# Reading a nanobody interface, substitution by substitution

The target is a DUF4332 domain-containing protein from Cyanobacteriota: MRSLNPIQPMNASKSGSVRPLKPSNWPIAQLPGVSSQDQNLLETCGITTTRELLRRGKTSEQRQAIATELGIHLQYVNKWVAMAELASVPTVGCEYCGLLLHAGIASIAQLADLPIHRLHQQLLRVQVANLQRRDLCPSVDEVTRWIQQARTLVRG

The starting binder is a nanobody of 123 residues: QVKLEESGGGSVQAGGSLRLSCAASGHTFSNAIMGWFRQVPGKEREGVARIIVEYDIPWYADSVRDRFTISQDNAKNTVYLQMNSLKLEDTAIYYCTLSRFFLLGTPDDDDVWGQGTQVTVSS

Backbone model:
Amino acid sequence: MRSLNPIQPMNASKSGSVRPLKPSNWPIAQLPGVSSQDQNLLETCGITTTRELLRRGKTSEQRQAIATELGIHLQYVNKWVAMAELASVPTVGCEYCGLLLHAGIASIAQLADLPIHRLHQQLLRVQVANLQRRDLCPSVDEVTRWIQQARTLVRG
Amino acid sequence: QVKLEESGGGSVQAGGSLRLSCAASGHTFSNAIMGWFRQVPGKEREGVARIIVEYDIPWYADSVRDRFTISQDNAKNTVYLQMNSLKLEDTAIYYCTLSRFFLLGTPDDDDVWGQGTQVTVSS
């Protein structure tokens, strides 16, 4: 009860007030698959957080410009931007953005539009097929929160 | 409304290569997921390779990883499947698909499907 994380959703008592749900902002190093070298490269062009990455990589042309400036394959920038957008959903965060991308979800709009049970079933398939850890699959309650927050963020 | 035109199938000896193409028409494909499922007669369809078009992020079934490469040409609304080191087990009807939501290895009711292209690998 005393272990609050300022970027995690608060208990139900917080949901009874005005709903100022804000996208989460993370150090870039917390995104899955961002190496120390990748972090250093991104810093050279002023990108140290997921919010900065999203601002700088909104369009395919912008993502190509980053890739060209850093001398890396565009696919890395594309993956980082997709994960950064997903991680901006507070209950998804850096913990689940990689799982969602692996399951083929690359945007908040896609996430917001998915039926809860269909996404949960897809995640079970991913966990069974690739990790053989059914017990590590996010619960239906967690998936519900992801989708509800995504819907709120799409509106506002 | 969206139509998928497939090409590139045929017969080849084991160890050979084929390239499948799928051109989409009738809609923009930003944020679309395109790719292939395949079906061996008498068995269920299985996912082969898919790509998230906006981000050029591919996915491959374990059985084809390292042998198949999916790619795209956005100017032509076309995806390609380069199939190398083909095995007898790769013999199947290959169906191009277009999806709004990614579903690993499982068809979705909202998916658009091509007519299918036979790939036959012989010894």

Residues are numbered sequentially along each chain, without antibody numbering. All structures and effects on binding described here come from computation rather than experiment.

The nanobody initially grips the site with two loops. CDR2 lies against helical target residues, including Arg63, Asn78, Val81 and Ala82, and reaches the target's loop at Gly104 and Ala106. CDR3 spreads from that loop past target Leu114 to the helical stretch between Arg118 and Val126. Each round alters the best design so far, called the template, and is compared with it.

## Round 1: F102V

With F102V in place, predicted binding falls. The binder's Phe102, in CDR3, rests against the target's Ala103 and Gly104, whereas valine reaches only Gly104. Other contacts vanish too, including a hydrogen bond from binder Thr106 to target Arg125. Small target residues leave room for a broad ring, and valine is probably too short to fill that space.

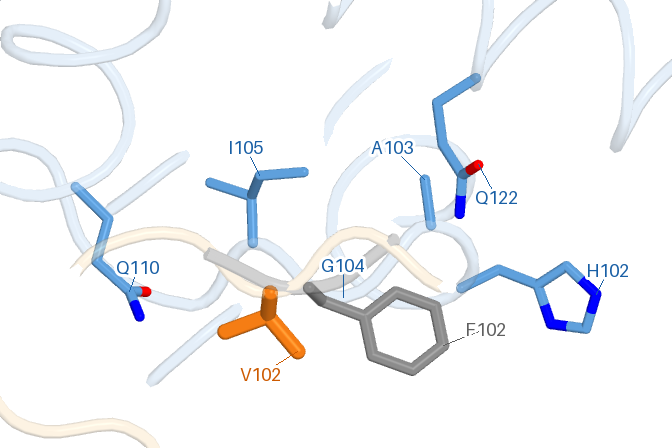
F102V beside target Ala103 and Gly104, with the old side chain in gray, the new one in orange and target residues in blue. These views use one predicted model apiece and draw its polar contacts as dashes; only those that persist from model to model count as bonds in the text.

## Round 2: F101W + F102Y

F101W + F102Y is a large predicted loss for binding. At binder position 101, the bigger ring keeps target Leu114 and trades Asp113 for Pro115. Tyr102 leaves the target's Ala103 and Gly104 and merely grazes Gln122. Both residues remain aromatic, so exact shape and polarity seem to matter, though their separate effects are unknown.

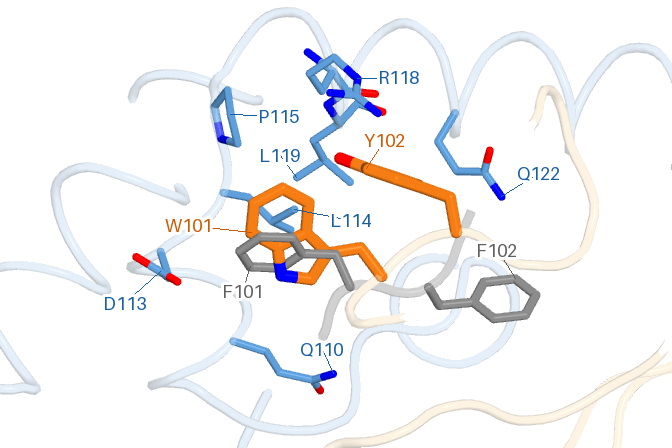
F101W + F102Y with target Asp113, Leu114, Pro115 and Gln122.

## Round 3: F101G + F102L

It would seem from the prediction that F101G + F102L leaves affinity for the target lower. Glycine has no side chain to cover target Leu114, and leucine gives up target Ala103 and Gly104 for a faint touch on Arg118. Removing both rings plausibly costs CDR3 much of its buried nonpolar surface.

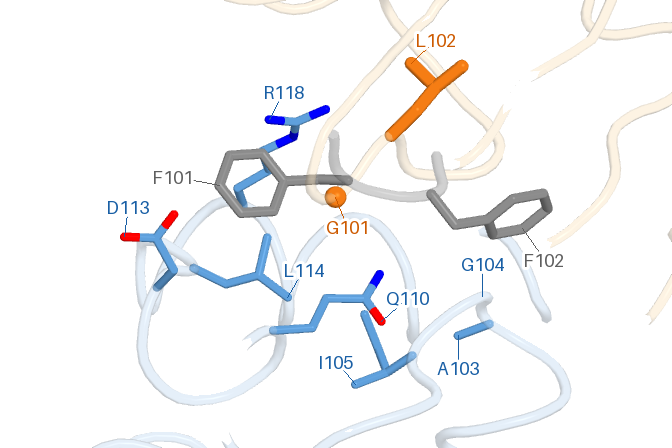
F101G + F102L with target Ala103, Gly104, Leu114 and Arg118.

## Round 4: L103N + G105E

Next comes L103N + G105E, and the resulting nanobody is expected to bind more loosely than the template. The binder's Leu103 leans on target Gln122, which asparagine only brushes. Glu105 might in principle pair with the nearby target Arg125, but it finds no lasting partner. The likely cost is added polarity with too little bonding in return.

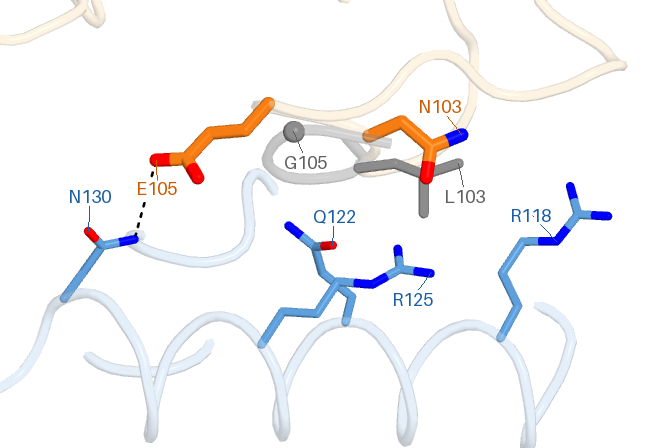
L103N + G105E with target Gln122 and Arg125.

## Round 5: E54R + L103F

With E54R + L103F in place, predicted binding rises. In CDR2, Glu54 forms a salt bridge with target Arg63. Arginine instead pairs with target Glu85 and lies against Ser107, while binder Tyr55 gains a hydrogen bond to that same glutamate. The charge reversal is probably tolerated because the site offers partners of both signs.

In CDR3, Phe103 keeps the contact with target Gln122, using a larger nonpolar side chain. This round cannot divide the credit, and both substitutions enter the template.

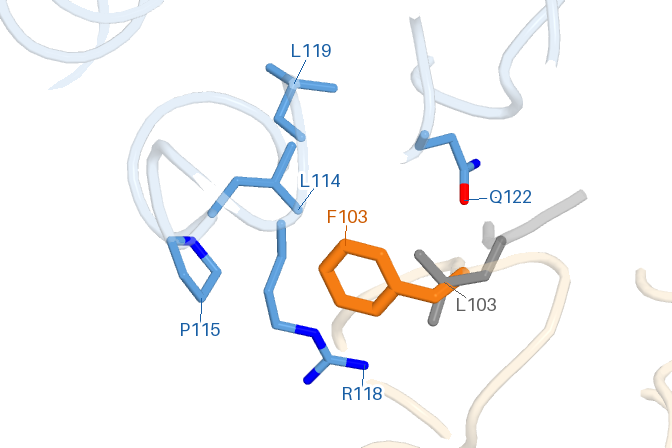
L103F with target Leu114, Arg118, Leu119 and Gln122.

## Round 6: I33Y

I33Y is a large loss for modelled binding. The binder's Ile33, in CDR1, only skims target Gln110. Tyrosine presses against target Gly104 and Gln110, hydrogen-bonding to the backbone of the first and to the second as well. These added contacts do not explain the loss, and they show that more bonds need not mean a better prediction.

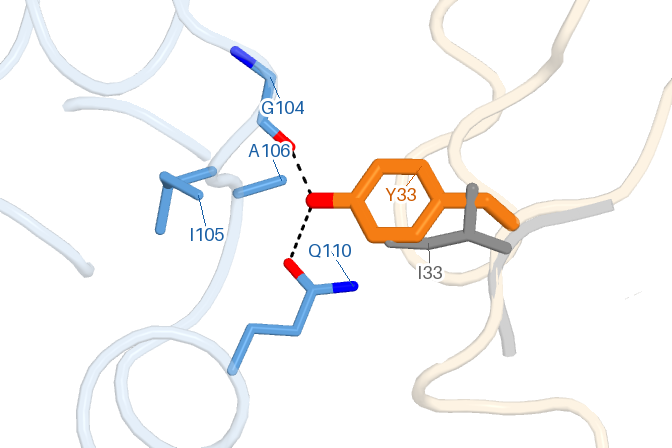
I33Y with target Gly104 and Gln110.

## Round 7: D56E

D56E appears to leave predicted affinity higher. The binder's Asp56, in CDR2, makes only glancing contact with target Asn78. Glutamate carries the same charge one methylene farther out and forms a hydrogen bond to target Ser60, so reach is the likely advantage. In CDR3, Arg100 also settles against target Pro115, and Phe102 gains a backbone-to-backbone hydrogen bond with target Ala103. Glu56 joins the template.

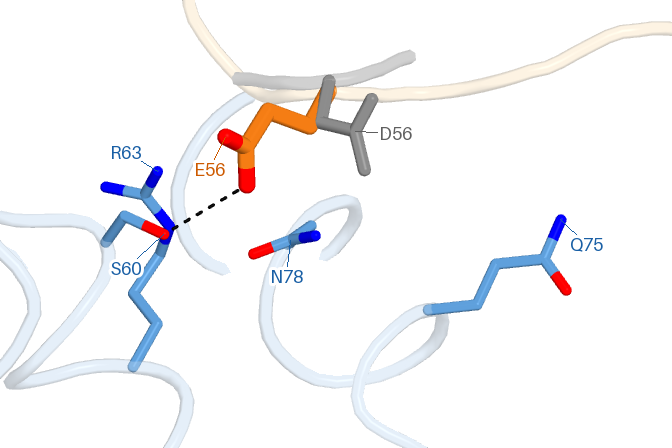
D56E with target Ser60, Arg63 and Asn78.

## Round 8: F101R

F101R is evaluated next, and it yields a looser predicted binder than the template. By now the binder's Phe101 nestles among the target's Ile105, Leu114, Arg118, Leu119 and Gln122. Arginine leaves this largely nonpolar pocket for a salt bridge and hydrogen bond with target Asp113, and the nanobody shifts on the target. An ion pair appears to be a poor exchange for a buried ring.

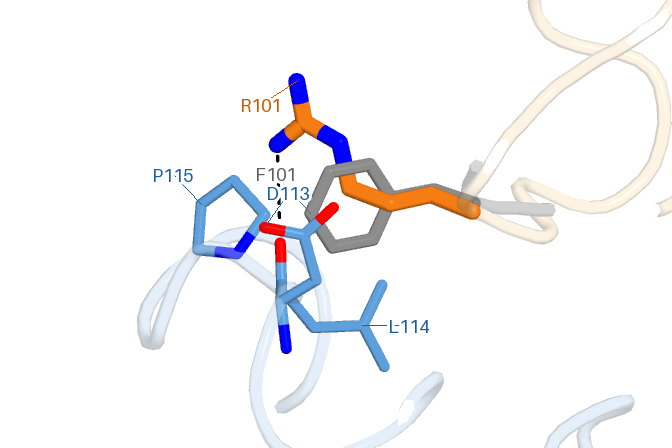
F101R with target Asp113, Leu114 and Pro115, the old binder overlaid on the new pose.

## Round 9: F102K

With F102K in place, computed binding falls. The backbone hydrogen bond between binder position 102 and target Ala103 disappears, and lysine makes only slight contact with target Gln122. Lysine has the same backbone groups as phenylalanine, which suggests that the ring helps hold the loop where the bond can form.

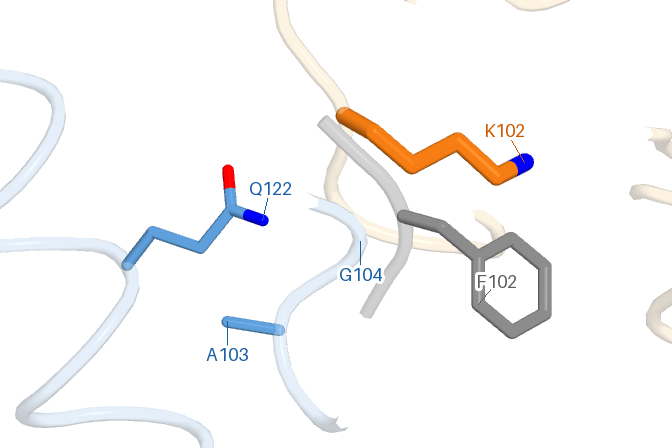
F102K with target Ala103, Gly104 and Gln122.

## Round 10: I52T + R54Y

I52T + R54Y is a predicted loss for binding. Binder position 52 moves its contact from target Gly104 to Ala106. Uncharged Tyr54 cannot keep the salt bridge to target Glu85, although it makes a backbone hydrogen bond to Arg63. The result fits a useful role for Arg54, but the smaller, more polar Thr52 could also be responsible.

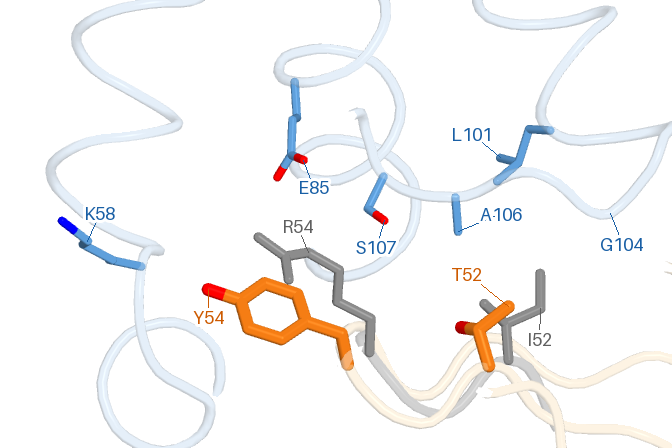
I52T + R54Y with target Glu85, Gly104, Ala106 and Ser107.

## Round 11: T106Y

It would seem that T106Y leaves modelled affinity higher. Neither threonine nor tyrosine at this CDR3 position touches the target consistently. The new interaction lies in CDR2, where Glu56 forms a salt bridge with target Arg63. An indirect effect through loop shape is possible, but the contacts do not establish the cause. Tyr106 is carried forward.

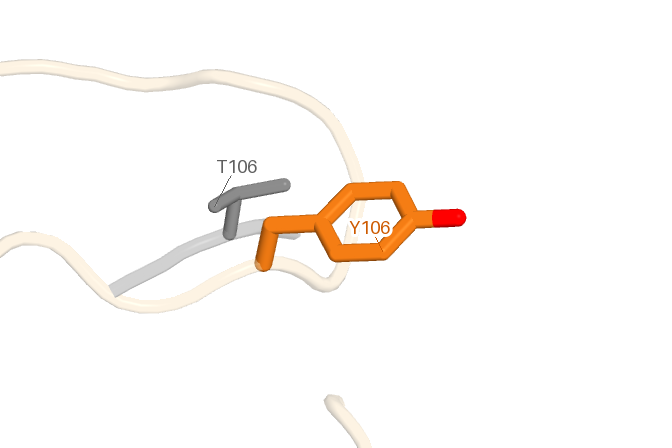
T106Y, with no target residue close enough to be drawn.

## Round 12: F101R

F101R is now evaluated alongside Tyr106, and the result is predicted to bind far more loosely than the template. Arginine again abandons the pocket around target Leu114 and Leu119 for Asp113, and the pose again shifts. The binder also loses the bridge from Glu56 to target Arg63 and the contacts of Asn31 and Ile33 in CDR1. The ring at position 101 thus seems to steady distant parts of the interface.

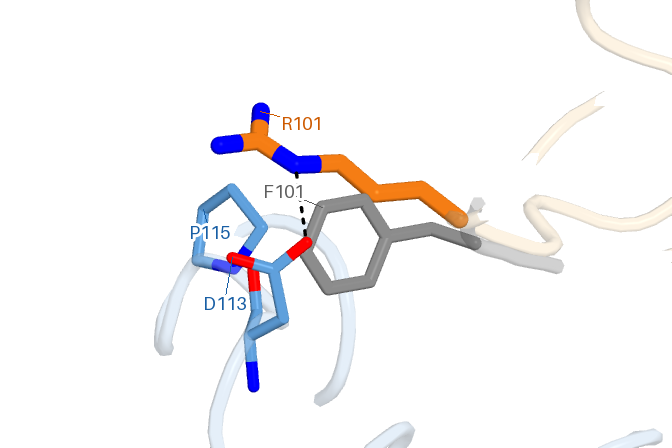
F101R with target Asp113 and Pro115, the old binder overlaid on the new pose.

## Round 13: F103L

With F103L in place, predicted binding falls. In the current template, Phe103 lies along the target's helix at Arg125, Val126 and Ala129. Leucine, the starting residue, retreats to target Gln122, and binder Phe101 loses touch with target Leu119. This reversal isolates one substitution from round 5 and shows that Phe103 contributes in the present background, probably by covering more of the helix.

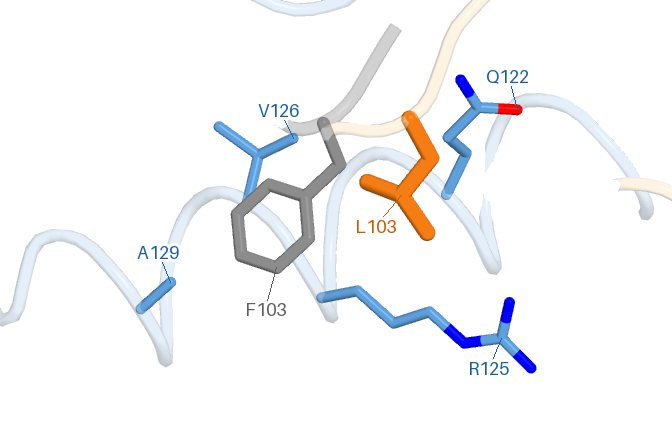
F103L with target Gln122, Arg125, Val126 and Ala129.

## Round 14: Y55W

Y55W is a large loss for computed binding. The binder's Tyr55 sits among target Arg63, Val81, Ala82, Glu85 and Ala106, and hydrogen-bonds to Glu85. Tryptophan keeps these neighbours but replaces that bond with one to the backbone of target Ala106. The pose shifts, and binder Ile33 and Ile52 both leave target Gly104. This pocket apparently suits the size and hydroxyl group of tyrosine.

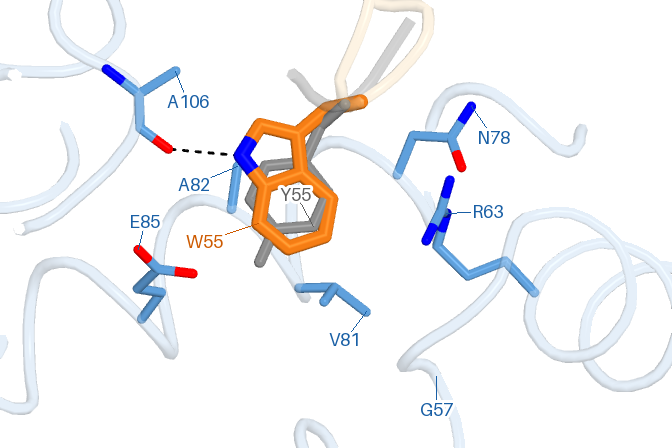
Y55W with target Arg63, Val81, Ala82, Glu85 and Ala106.

## Round 15: F101R + F102S

By prediction, F101R + F102S leaves affinity much lower. Arg101 lies against target Asp113 and Pro115, outside the pocket that phenylalanine fills. Ser102 loses the backbone hydrogen bonds to target Ala103 and Gln122, and the nanobody changes position. Since F101R alone causes a large predicted loss, this pair says little about serine's share.

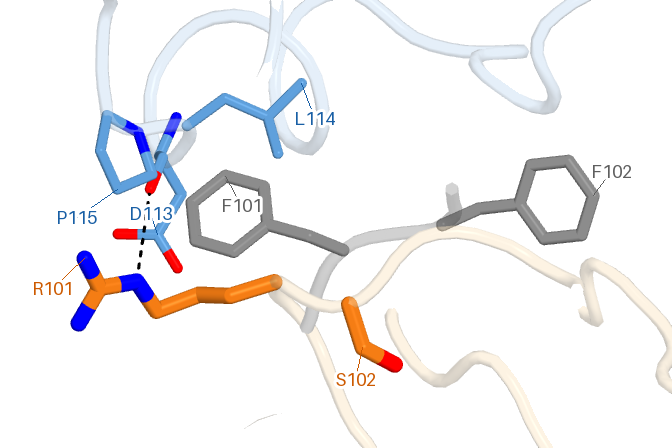
F101R + F102S with target Asp113, Leu114 and Pro115, the old binder overlaid on the new pose.

## Round 16: I57F + F103Y

The pair under evaluation is I57F + F103Y, which gives a far looser predicted binder than the template. In CDR2, Phe57 keeps isoleucine's contacts with target Asn78, Lys79 and Leu101 and adds Ala82 and Ala106. In CDR3, Tyr103 loses target Val126 and Ala129 and only grazes the helix. Its hydroxyl may suit that nonpolar patch poorly, or the bulk of Phe57 may disturb the fit; the two cannot be separated here.

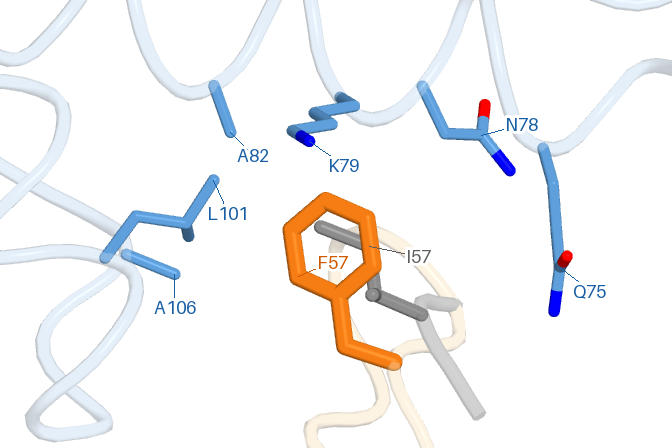
I57F with target Asn78, Lys79, Ala82, Leu101 and Ala106.

## Round 17: F102S

With F102S in place, predicted binding falls sharply. Serine keeps only a faint contact with target Ala103, and the backbone hydrogen bonds to Ala103 and Gln122 are gone. The neighbouring binder Phe101 also loses target Leu119. As with valine and lysine, the likely reason is that serine cannot seat the loop as the ring does.

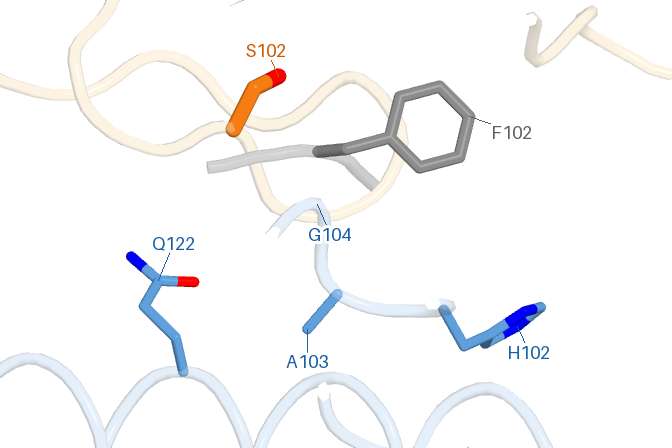
F102S with target His102, Ala103, Gly104 and Gln122.

## The final design

The best design is the template from round 11, carrying E54R + D56E + L103F + T106Y. It is predicted to bind far better than the starting nanobody, and its interface is modelled with confidence.

Its sequence is: QVKLEESGGGSVQAGGSLRLSCAASGHTFSNAIMGWFRQVPGKEREGVARIIVRYEIPWYADSVRDRFTISQDNAKNTVYLQMNSLKLEDTAIYYCTLSRFFFLGYPDDDDVWGQGTQVTVSS

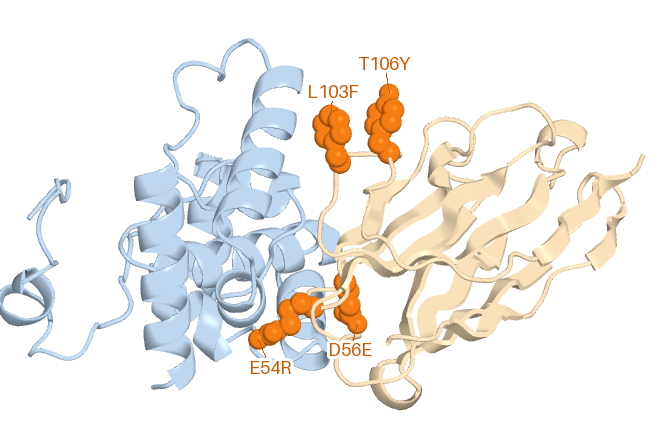
The final complex, with the target in pale blue, the binder in pale orange and side chains that differ from the start as orange spheres.

## What this target wants from a binder

In CDR3, the predictions favor three consecutive phenylalanines. Phe101 fills the pocket lined by target Ile105, Leu114 and Leu119. Phe102 appears to position the backbone for hydrogen bonds to target Ala103 and Gln122, and Phe103 covers target Arg125, Val126 and Ala129. Tyr106 is favored without a steady contact of its own. Binder Asp108 and Asp110 pair with target Arg118, although neither is varied.

In CDR2, the predictions favor Tyr55 in the pocket beside target Val81 and Ala82, flanked by charges that match the surface. Glu56 reaches target Ser60 and Arg63, while Arg54 pairs with target Glu85, though its benefit is never isolated. Isoleucines remain at binder positions 33, 52 and 57, with the evidence for the last two coming only from paired substitutions.

The predictions disfavor smaller or charged replacements for the CDR3 rings, tyrosine at binder position 33 and tryptophan at 55. Above all, they favor keeping the aromatic side chains seated, even when a replacement offers a new salt bridge or hydrogen bond.